Researcher: The target is the divalent-cation tolerance protein CutA from Synechococcales.

Target sequence: MPMSTDLSLVLTTEADQSKAEALAEQLITGRLAACVTLMPVQSCYRWQGEIERSQEVQLIIKTSPQRLEQLLASLEAIHSYDTPEILHLAARAGAAYGAWALDALSSDDSSSDPAERPGSEHQAG

Starting minibinder: SEREEQMEITRDYINFYKRQIALAKASVAEAVGAGDAKAERHYRKRLSKVQVLLARMEAEYERLAQ

The two are predicted to dock like this:
Amino acid sequence: MPMSTDLSLVLTTEADQSKAEALAEQLITGRLAACVTLMPVQSCYRWQGEIERSQEVQLIIKTSPQRLEQLLASLEAIHSYDTPEILHLAARAGAAYGAWALDALSSDDSSSDPAERPGSEHQAG
Amino acid sequence: SEREEQMEITRDYINFYKRQIALAKASVAEAVGAGDAKAERHYRKRLSKVQVLLARMEAEYERLAQ
């Protein structure tokens, strides 16, 4: 049995919780992501010669490598910012979480009746 | 198979883009009704981008079905 599963992580931000939640729900509903973690953050960056700080919500999107390229194109098209911050990372998940994530991305709901998620006491992140 | 998996993923994107188009059209209508020209331009741009993505995915799905 494989000891780990390959996933892709995509990092992007939204201006507020409402926008971040809406984006996360759309991605999960569409099976573009298995899980999206939302984290309130403060971003610090240079803009027009000045150091700016803004409150944002960080999304950490967990998906399969097979979905990565089109997910990036989708985010660029539907993100509320004209030039969104989009970063992606290859990740190796532990076998149980990885199996859950890949199953959540499956479009064939008739082949499984998901009984339990790994770590049923909290959402996997 | 790899082709069948790719077709399923492509179908998911087709469905996703159709939903995004419907949402963008509703947002355009809301912006027009509110007289919000900036929001209207924003959502029309999103609509145009997503329509291109949908057309590409529909073509890809047909290619994979060959």
């Amino acid at each position: 049995m494989p000891m780990s599963t390959d996933l892709s992580l995509v990092l992007t931000t939204e201006a507020d919780q409402s926008k971040a939640e809406a984006l996360a729900e759309q991605l999960i509903t569409g099976r573009l992501a298995a899980c999206v973690t939302l984290m309130p953050v403060q971003s610090c960056y240079r803009w027009q010669g000045e150091i700016e700080r803004s409150q944002e919500v960080q999304l950490i999107i967990k998906t399969s490598p097979q979905r990565l390229e089109q997910l990036l194109a989708s985010l660029e098209a539907i993100h509320s910012y004209d030039t969104p911050e989009i970063l992606h990372l290859a990740a190796r998940a532990g076998a149980a979480y990885g199996a859950w994530a890949l199953d959540a991305l499956s479009s064939d709901d008739s082949s499984s009746d998901p009984a339990e998620r790994p770590g049923s006491e909290h959402q996997a992140g | 198979s790899e082709r069948e998996e790719q077709m399923e993923i492509t179908r998911d994107y087709i469905n996703f883009y159709k939903r995004q188009i419907a949402l963008a059209k509703a947002s355009v209508a809301e912006a027009v009704g509110a007289g919000d020209a900036k929001a209207e331009r924003h959502y029309r741009k999103r609509l145009s981008k997503v329509q291109v993505l949908l057309a590409r995915m529909e073509a890809e799905y047909e290619r994979l079905a060959q």

Modeller: Every structure and every verdict on binding here comes from prediction, not measurement.

Researcher: Is the binder variant I9→W + R19→K + L23→P predicted to strengthen or weaken binding?

Modeller: To weaken it greatly, with no reliable placement on the target. All three sit in the binder's first helix, where I9 rests against target R67, while R19 and L23 only graze the target. Proline disrupts helices and is a plausible culprit, but the edits aren't separated.

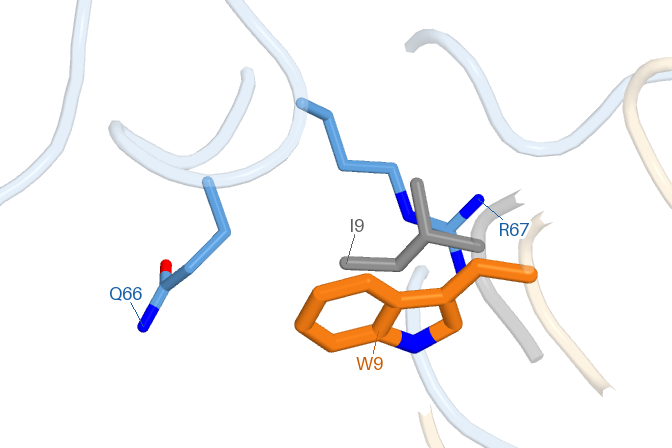
I9→W near target Q66 and R67, with the old side chain gray, the new one orange and target residues blue. The close-ups each come from a single predicted structure, whose polar contacts are dashed; the description keeps to bonds found in a majority of the models.

Researcher: If Y13→D were built, would it beat the baseline?

Modeller: Probably not; it is predicted to fall far short. Y13, in the first helix, lies against target L32, Q70 and L71 and hydrogen-bonds to the backbone of R67 and L71. Aspartate trades all that for a salt bridge to R67, and binder I9, D12 and F16 lose packing too. A small charged group seems a poor substitute for a ring in this partly hydrophobic site.

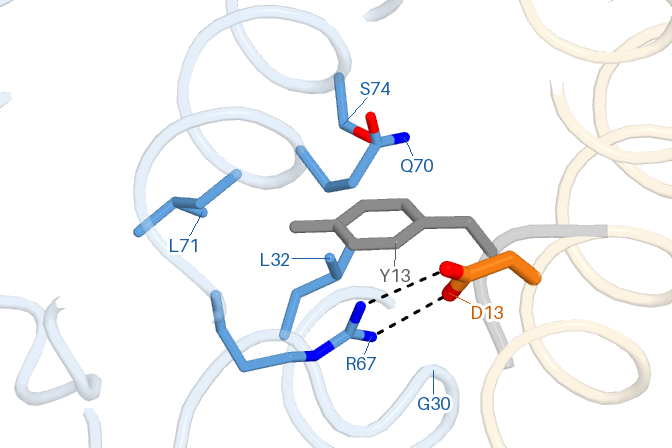
Y13→D among target L32, R67, Q70 and L71.

Researcher: Is Y17→F predicted to be better, worse or the same?

Modeller: Worse. One turn further along that helix, Y17 hydrogen-bonds to target Q70 and S74. Phenylalanine sits against S74 but has no hydroxyl to make those bonds, which likely explains the loss.

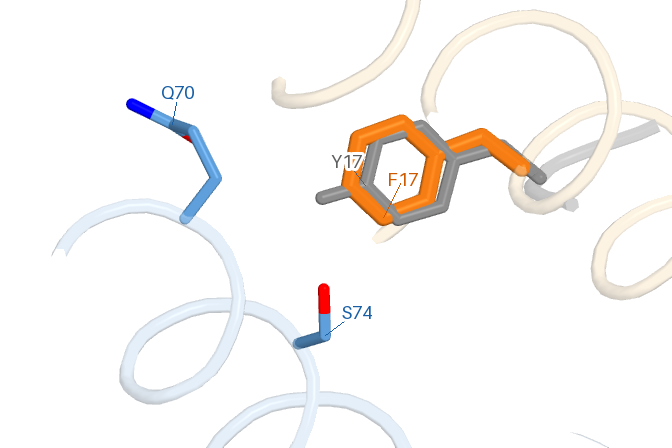
Y17→F beside target Q70 and S74.

Researcher: Is the binder expected to be worse after I9→E + F16→L + L23→M + V50→E?

Modeller: Yes, much worse, and the model can't place it with confidence. In the baseline, F16 reaches from the first helix to target Q26, L27, L32 and I78. Leucine may cover that patch less well, while the glutamates put charge beside it at position 50 and replace I9's hydrophobic contact with target R67. Any of these could contribute.

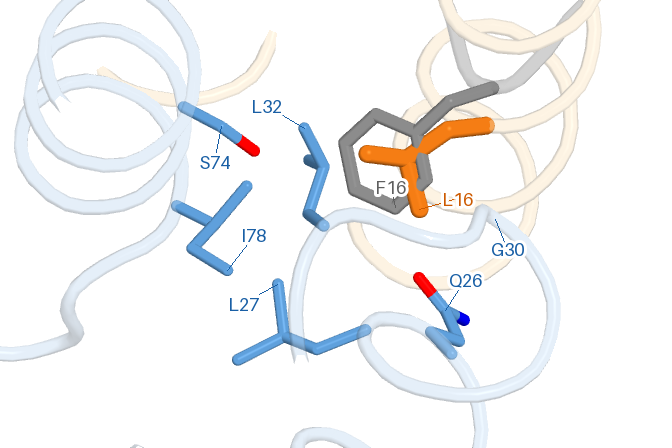
F16→L near target Q26, L27, L32 and I78.

Researcher: How does D12→R + Y17→E + R46→M + K49→E affect the computed favourability of binding?

Modeller: It drops sharply, leaving no dependable pose. D12 forms a salt bridge with target R31, so arginine would put like charges together. Y17's ring also goes, and in the second helix so do R46, which hydrogen-bonds to the backbone of target I78, and K49, which leans on target A77. The blame can't be divided.

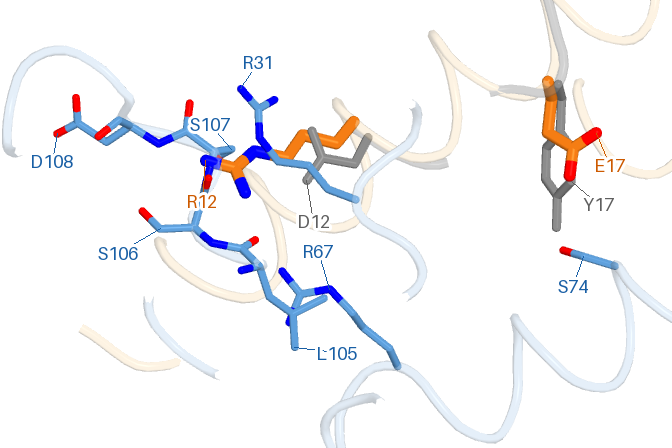
D12→R and Y17→E laid onto the baseline pose, near target R31, R67 and S74.

Researcher: Should I9→F + D12→H + Q20→E + L53→K strengthen or weaken predicted binding?

Modeller: Weaken it considerably; the binder's position becomes uncertain. The acidic partner for target R31 disappears again. Charges also replace Q20, which hydrogen-bonds to target Q26, and L53, which meets target A73, while position 9 gets bulkier. No single cause stands out.

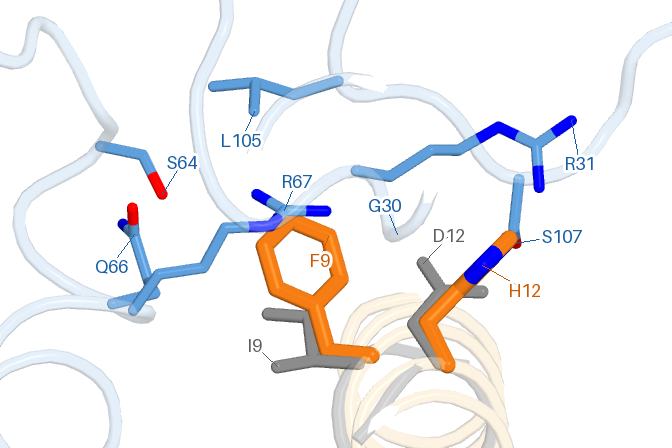
D12→H and I9→F laid onto the baseline pose, near target R31, Q66 and R67.

Researcher: Would Y13→D + A26→R + G33→A + M57→A outdo the baseline?

Modeller: Probably not; the prediction is far poorer, with no trustworthy complex. Y13→D is already damaging alone, and M57→A shortens a second-helix side chain that lies against target Q70. Binder A26 and G33 have no lasting target contact, so little can be said about them.

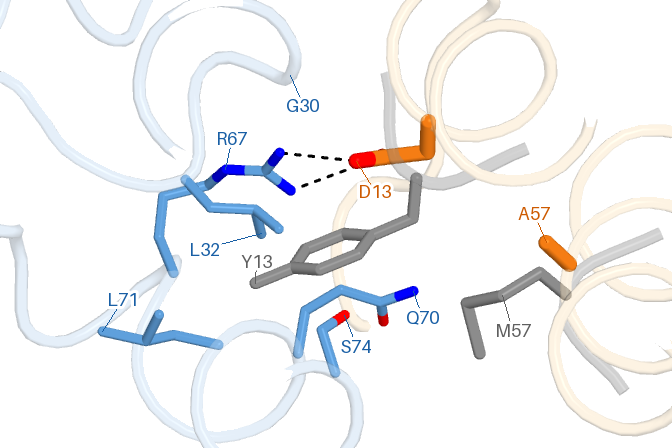
Y13→D and M57→A near target L32, R67, Q70 and L71.

Researcher: Does L53→D come out better, worse or the same?

Modeller: Much worse in the prediction, and this edit alone leaves the docking unresolved. L53 extends from the second helix to target A73. Aspartate is shorter, costly to shield from water and less suited to helices, so it may spoil both that nonpolar contact and the binder's own structure.

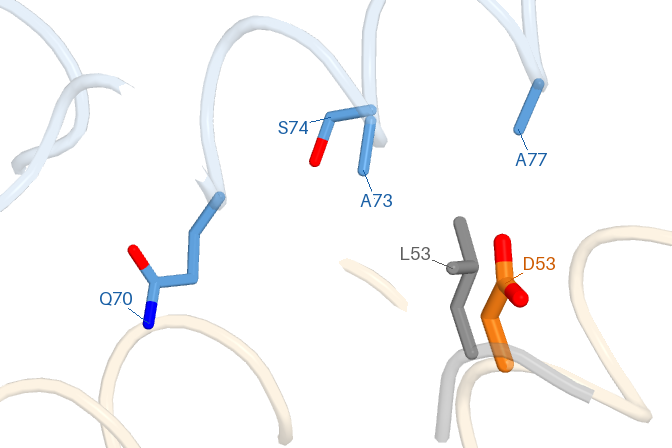
L53→D near target Q70, A73, S74 and A77.

Researcher: Does Y13→R + Y17→T + L23→A + K49→R make a poorer binder?

Modeller: Yes, a far poorer one is predicted, without a credible pose. Both tyrosines facing the target's Q70 to S74 stretch are gone. Arginine would bring positive charge near target R67, and threonine probably can't reach as far as Y17. The other two edits can't be judged separately.

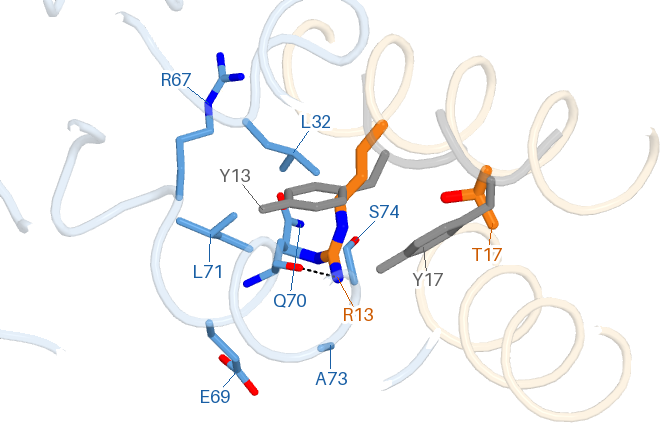
Y13→R and Y17→T near target L32, R67, Q70 and S74.

Researcher: What does L23→M + K49→Q + L53→V do to the favourability of binding?

Modeller: The predicted favourability falls steeply, and no clear binding arrangement emerges. K49 and L53 lie against target A77 and A73, while L23 only brushes target Q26. Valine is shorter than leucine and less comfortable in a helix, so hydrophobicity alone may not suffice at 53, though that edit isn't isolated.

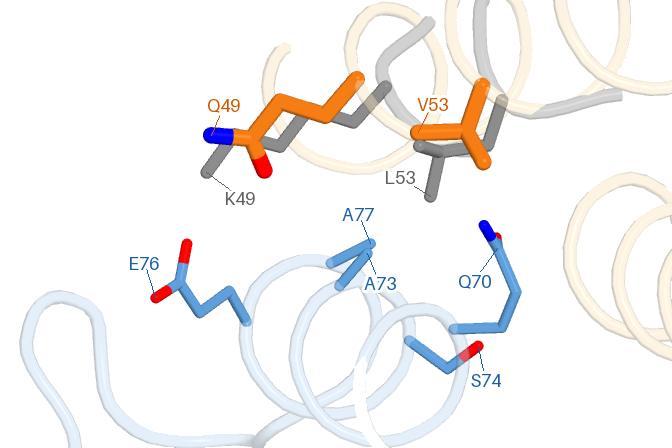
L53→V and K49→Q near target A73, E76 and A77.

Researcher: Is Q20→D predicted to strengthen or weaken binding?

Modeller: To strengthen it, so this becomes the baseline. Aspartate keeps the first helix's hydrogen bond to target Q26 but gives up contact with I78. Elsewhere, binder R46 gains a hydrogen bond to target Q26, and binder K45 a salt bridge to target D82. The benefit may therefore be indirect, through nearby side chains settling differently.

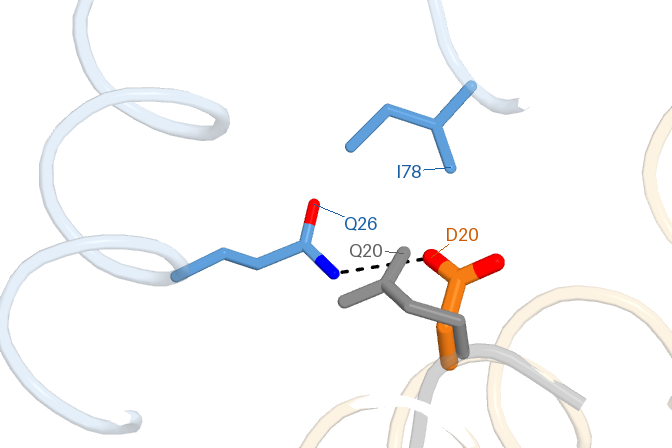
Q20→D beside target Q26 and I78.

Researcher: If built, would Y13→D + Y17→N + D20→A + H42→K beat that baseline?

Modeller: Probably not; it is expected to trail badly. Position 13 keeps contact only with target Q70, N17 hardly reaches target S74, and K42 only skims target S80. Both D20 and R46 lose their hydrogen bonds to target Q26, and M57 leaves target Q70. Binder F16 picks up target S74, apparently too little to compensate.

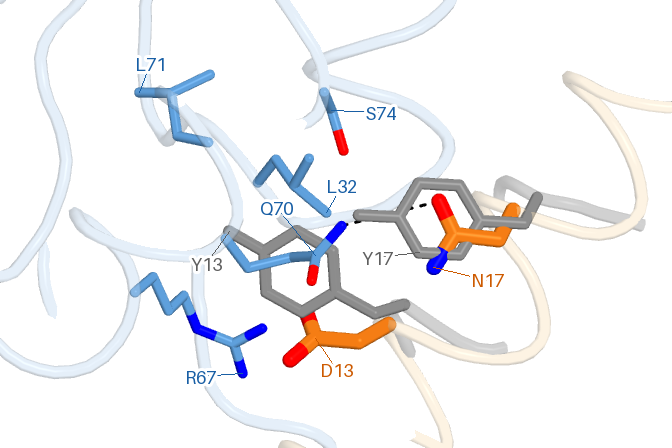
Y13→D and Y17→N near target L32, Q70, L71 and S74.

Researcher: Is E8→Q + Y13→Q + R46→K + K49→E better, worse or the same?

Modeller: Far worse by the prediction, which finds no convincing fit. E8 is only marginally in touch with target S106 and S107 here. The likelier costs are losing the ring at 13 and altering R46, which links target Q26 and I78, though the charge reversal beside target A77 may matter too.

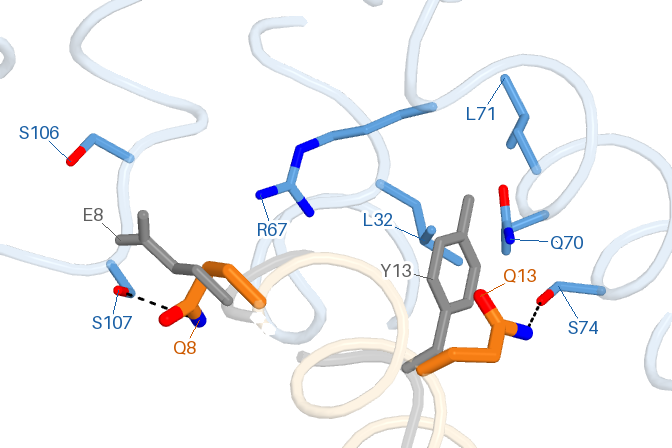
Y13→Q and E8→Q near target L32, R67, L71 and S107.

Researcher: Is the binder worse after Y13→F + D20→Q + R46→Q?

Modeller: No, it is predicted to bind better, and all three edits carry forward. F13 lacks tyrosine's backbone hydrogen bonds but nestles against target L32, R67, Q70 and L71, suggesting that the ring is what this site needs. The restored Q20 bonds to target Q26 and regains I78. Q46 keeps both the packing and the backbone bond with target I78, though its bond to Q26 goes, as does binder K45's salt bridge. The gain belongs to the combination.

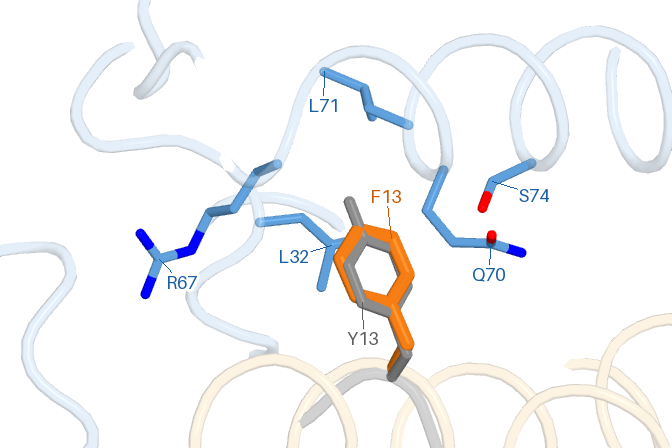
Y13→F among target L32, R67, Q70 and L71.

Researcher: How is predicted favourability affected by Y17→F + R19→K + Q46→N?

Modeller: It goes down. F17 again loses the hydrogen bonds to target Q70 and S74. R19 bonds to target Q26 in this baseline, whereas lysine only grazes T29. Asparagine, one carbon shorter than glutamine, seems unable to keep the hold on target I78. Each edit costs a polar link.

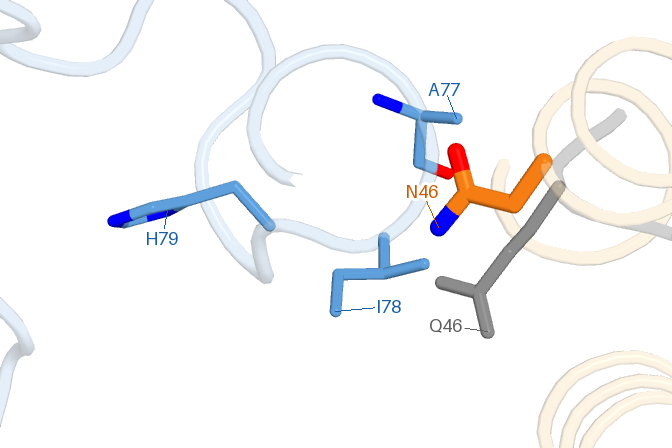
Q46→N near target A77, I78 and H79.

Researcher: Would F16→I strengthen or weaken binding?

Modeller: It is predicted to weaken it severely, with no reliable pose remaining. Isoleucine is hydrophobic too, but it branches near the backbone and lacks a broad, flat face. It probably can't span target Q26, L27, L32 and I78 as phenylalanine does, which fits the poor showing of the variant containing L16.

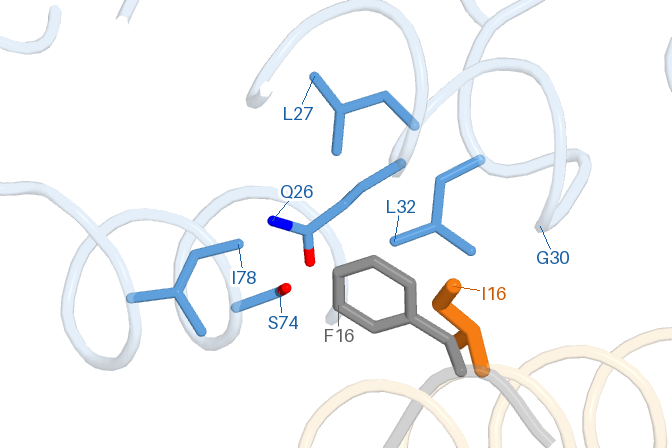
F16→I near target Q26, L27, L32 and I78.

Researcher: Would Y17→F + L23→I + V50→A beat the baseline?

Modeller: Probably not; it is modelled as far weaker. Y17's hydrogen bonds vanish, while positions 23 and 50 stay at the fringe of the contact. Binder Q46 stops resting on target I78 and gains a bond to the backbone of H79. The drop exceeds that of Y17→F alone earlier, perhaps through altered packing between the binder's helices, but the contacts don't settle it.

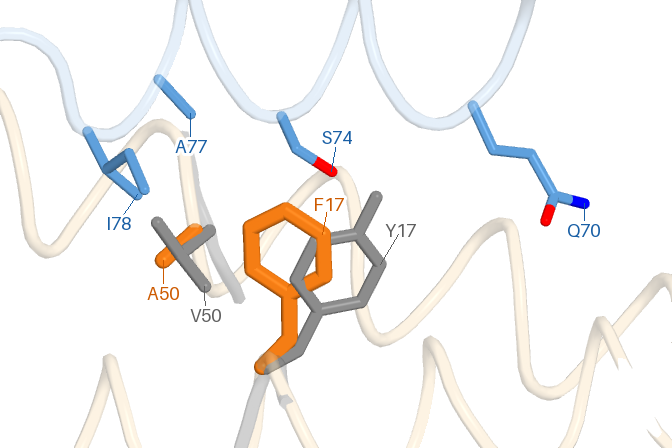
Y17→F and V50→A near target Q70, S74, A77 and I78.

Researcher: Is F13→V + F16→K + Y17→F better, worse or the same?

Modeller: Predicted to be much worse, and the binder shifts. V13 retains only target L32, K16 scarcely meets target G30, and F17 lies along target A73, S74 and A77. Binder E2 and E5 gain salt bridges to target R67, but Q20 loses target Q26 and I78. New charge pairs apparently can't replace the rings at 13 and 16.

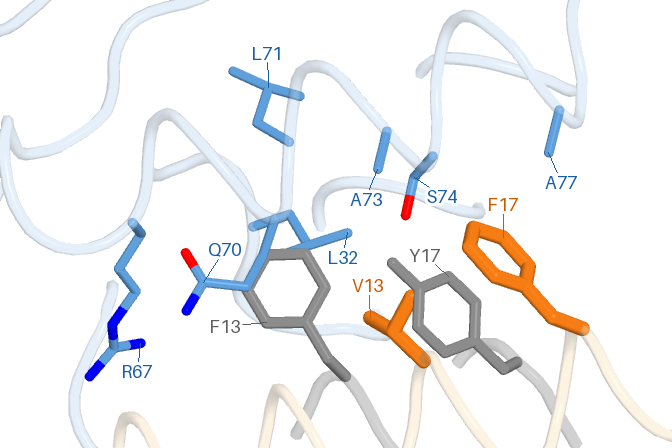
F13→V and Y17→F near target L32, L71, A73, S74 and A77.

Researcher: Does R19→F + V28→I + H42→K + R56→E leave a worse binder?

Modeller: No, predicted binding improves, and all four edits are kept. F19, in the first helix, lies against target Q26 in place of arginine's hydrogen bond. K42 has only a faint contact with target S80, I28 and E56 have no persistent one, and D12 loses its packing against target R31 while keeping the salt bridge. The new ring may help, but the contacts don't show which edit is responsible.

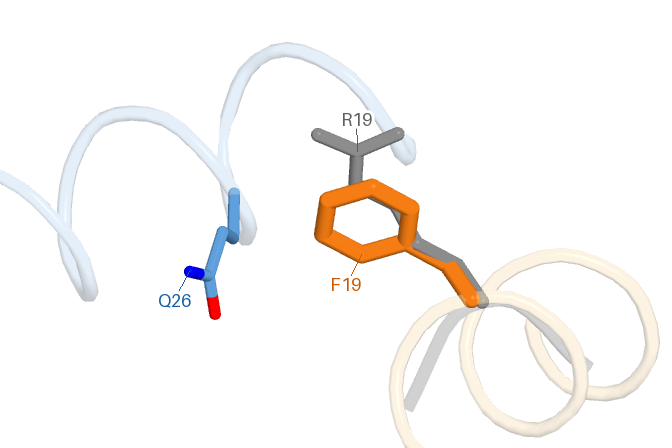
R19→F beside target Q26.

Researcher: Which design is best overall?

Modeller: That one, which differs from the start by Y13→F + R19→F + V28→I + H42→K + R46→Q + R56→E. It is predicted to bind far better than the start, with a confidently modelled interface.

Final sequence: SEREEQMEITRDFINFYKFQIALAKASIAEAVGAGDAKAERKYRKQLSKVQVLLAEMEAEYERLAQ

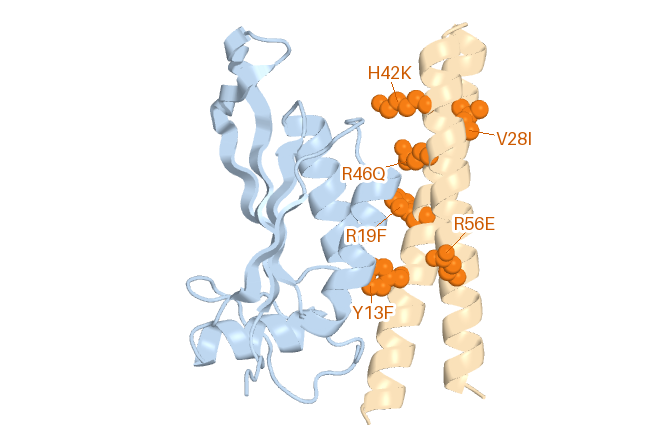
The final complex, with the target pale blue, the binder pale orange and side chains that differ from the start as orange spheres.

Researcher: What does this target want from a binder?

Modeller: The predictions favor three aromatic residues on the first helix: a ring at 13 against target L32, R67, Q70 and L71, phenylalanine at 16 across L27, L32 and I78, and tyrosine at 17 with its hydroxyl bonding to Q70 and S74. On the second helix they favor leucine at 53 against target A73.

The supporting positions are less firmly established. The best design has an acid at 12 for target R31, F19 against target Q26, and a hydrogen-bonding partner for Q26 at 20, where glutamine and aspartate both serve. Binder Q46 meets target I78, while E8, I9, K49 and M57 meet target S107, R67, A77 and Q70, respectively.

The predictions argue against replacing the rings at 13 and 16 with smaller or charged side chains, removing the hydroxyl at 17, or putting aspartate at 53. Salt bridges gained at the expense of those central rings don't make up the predicted loss.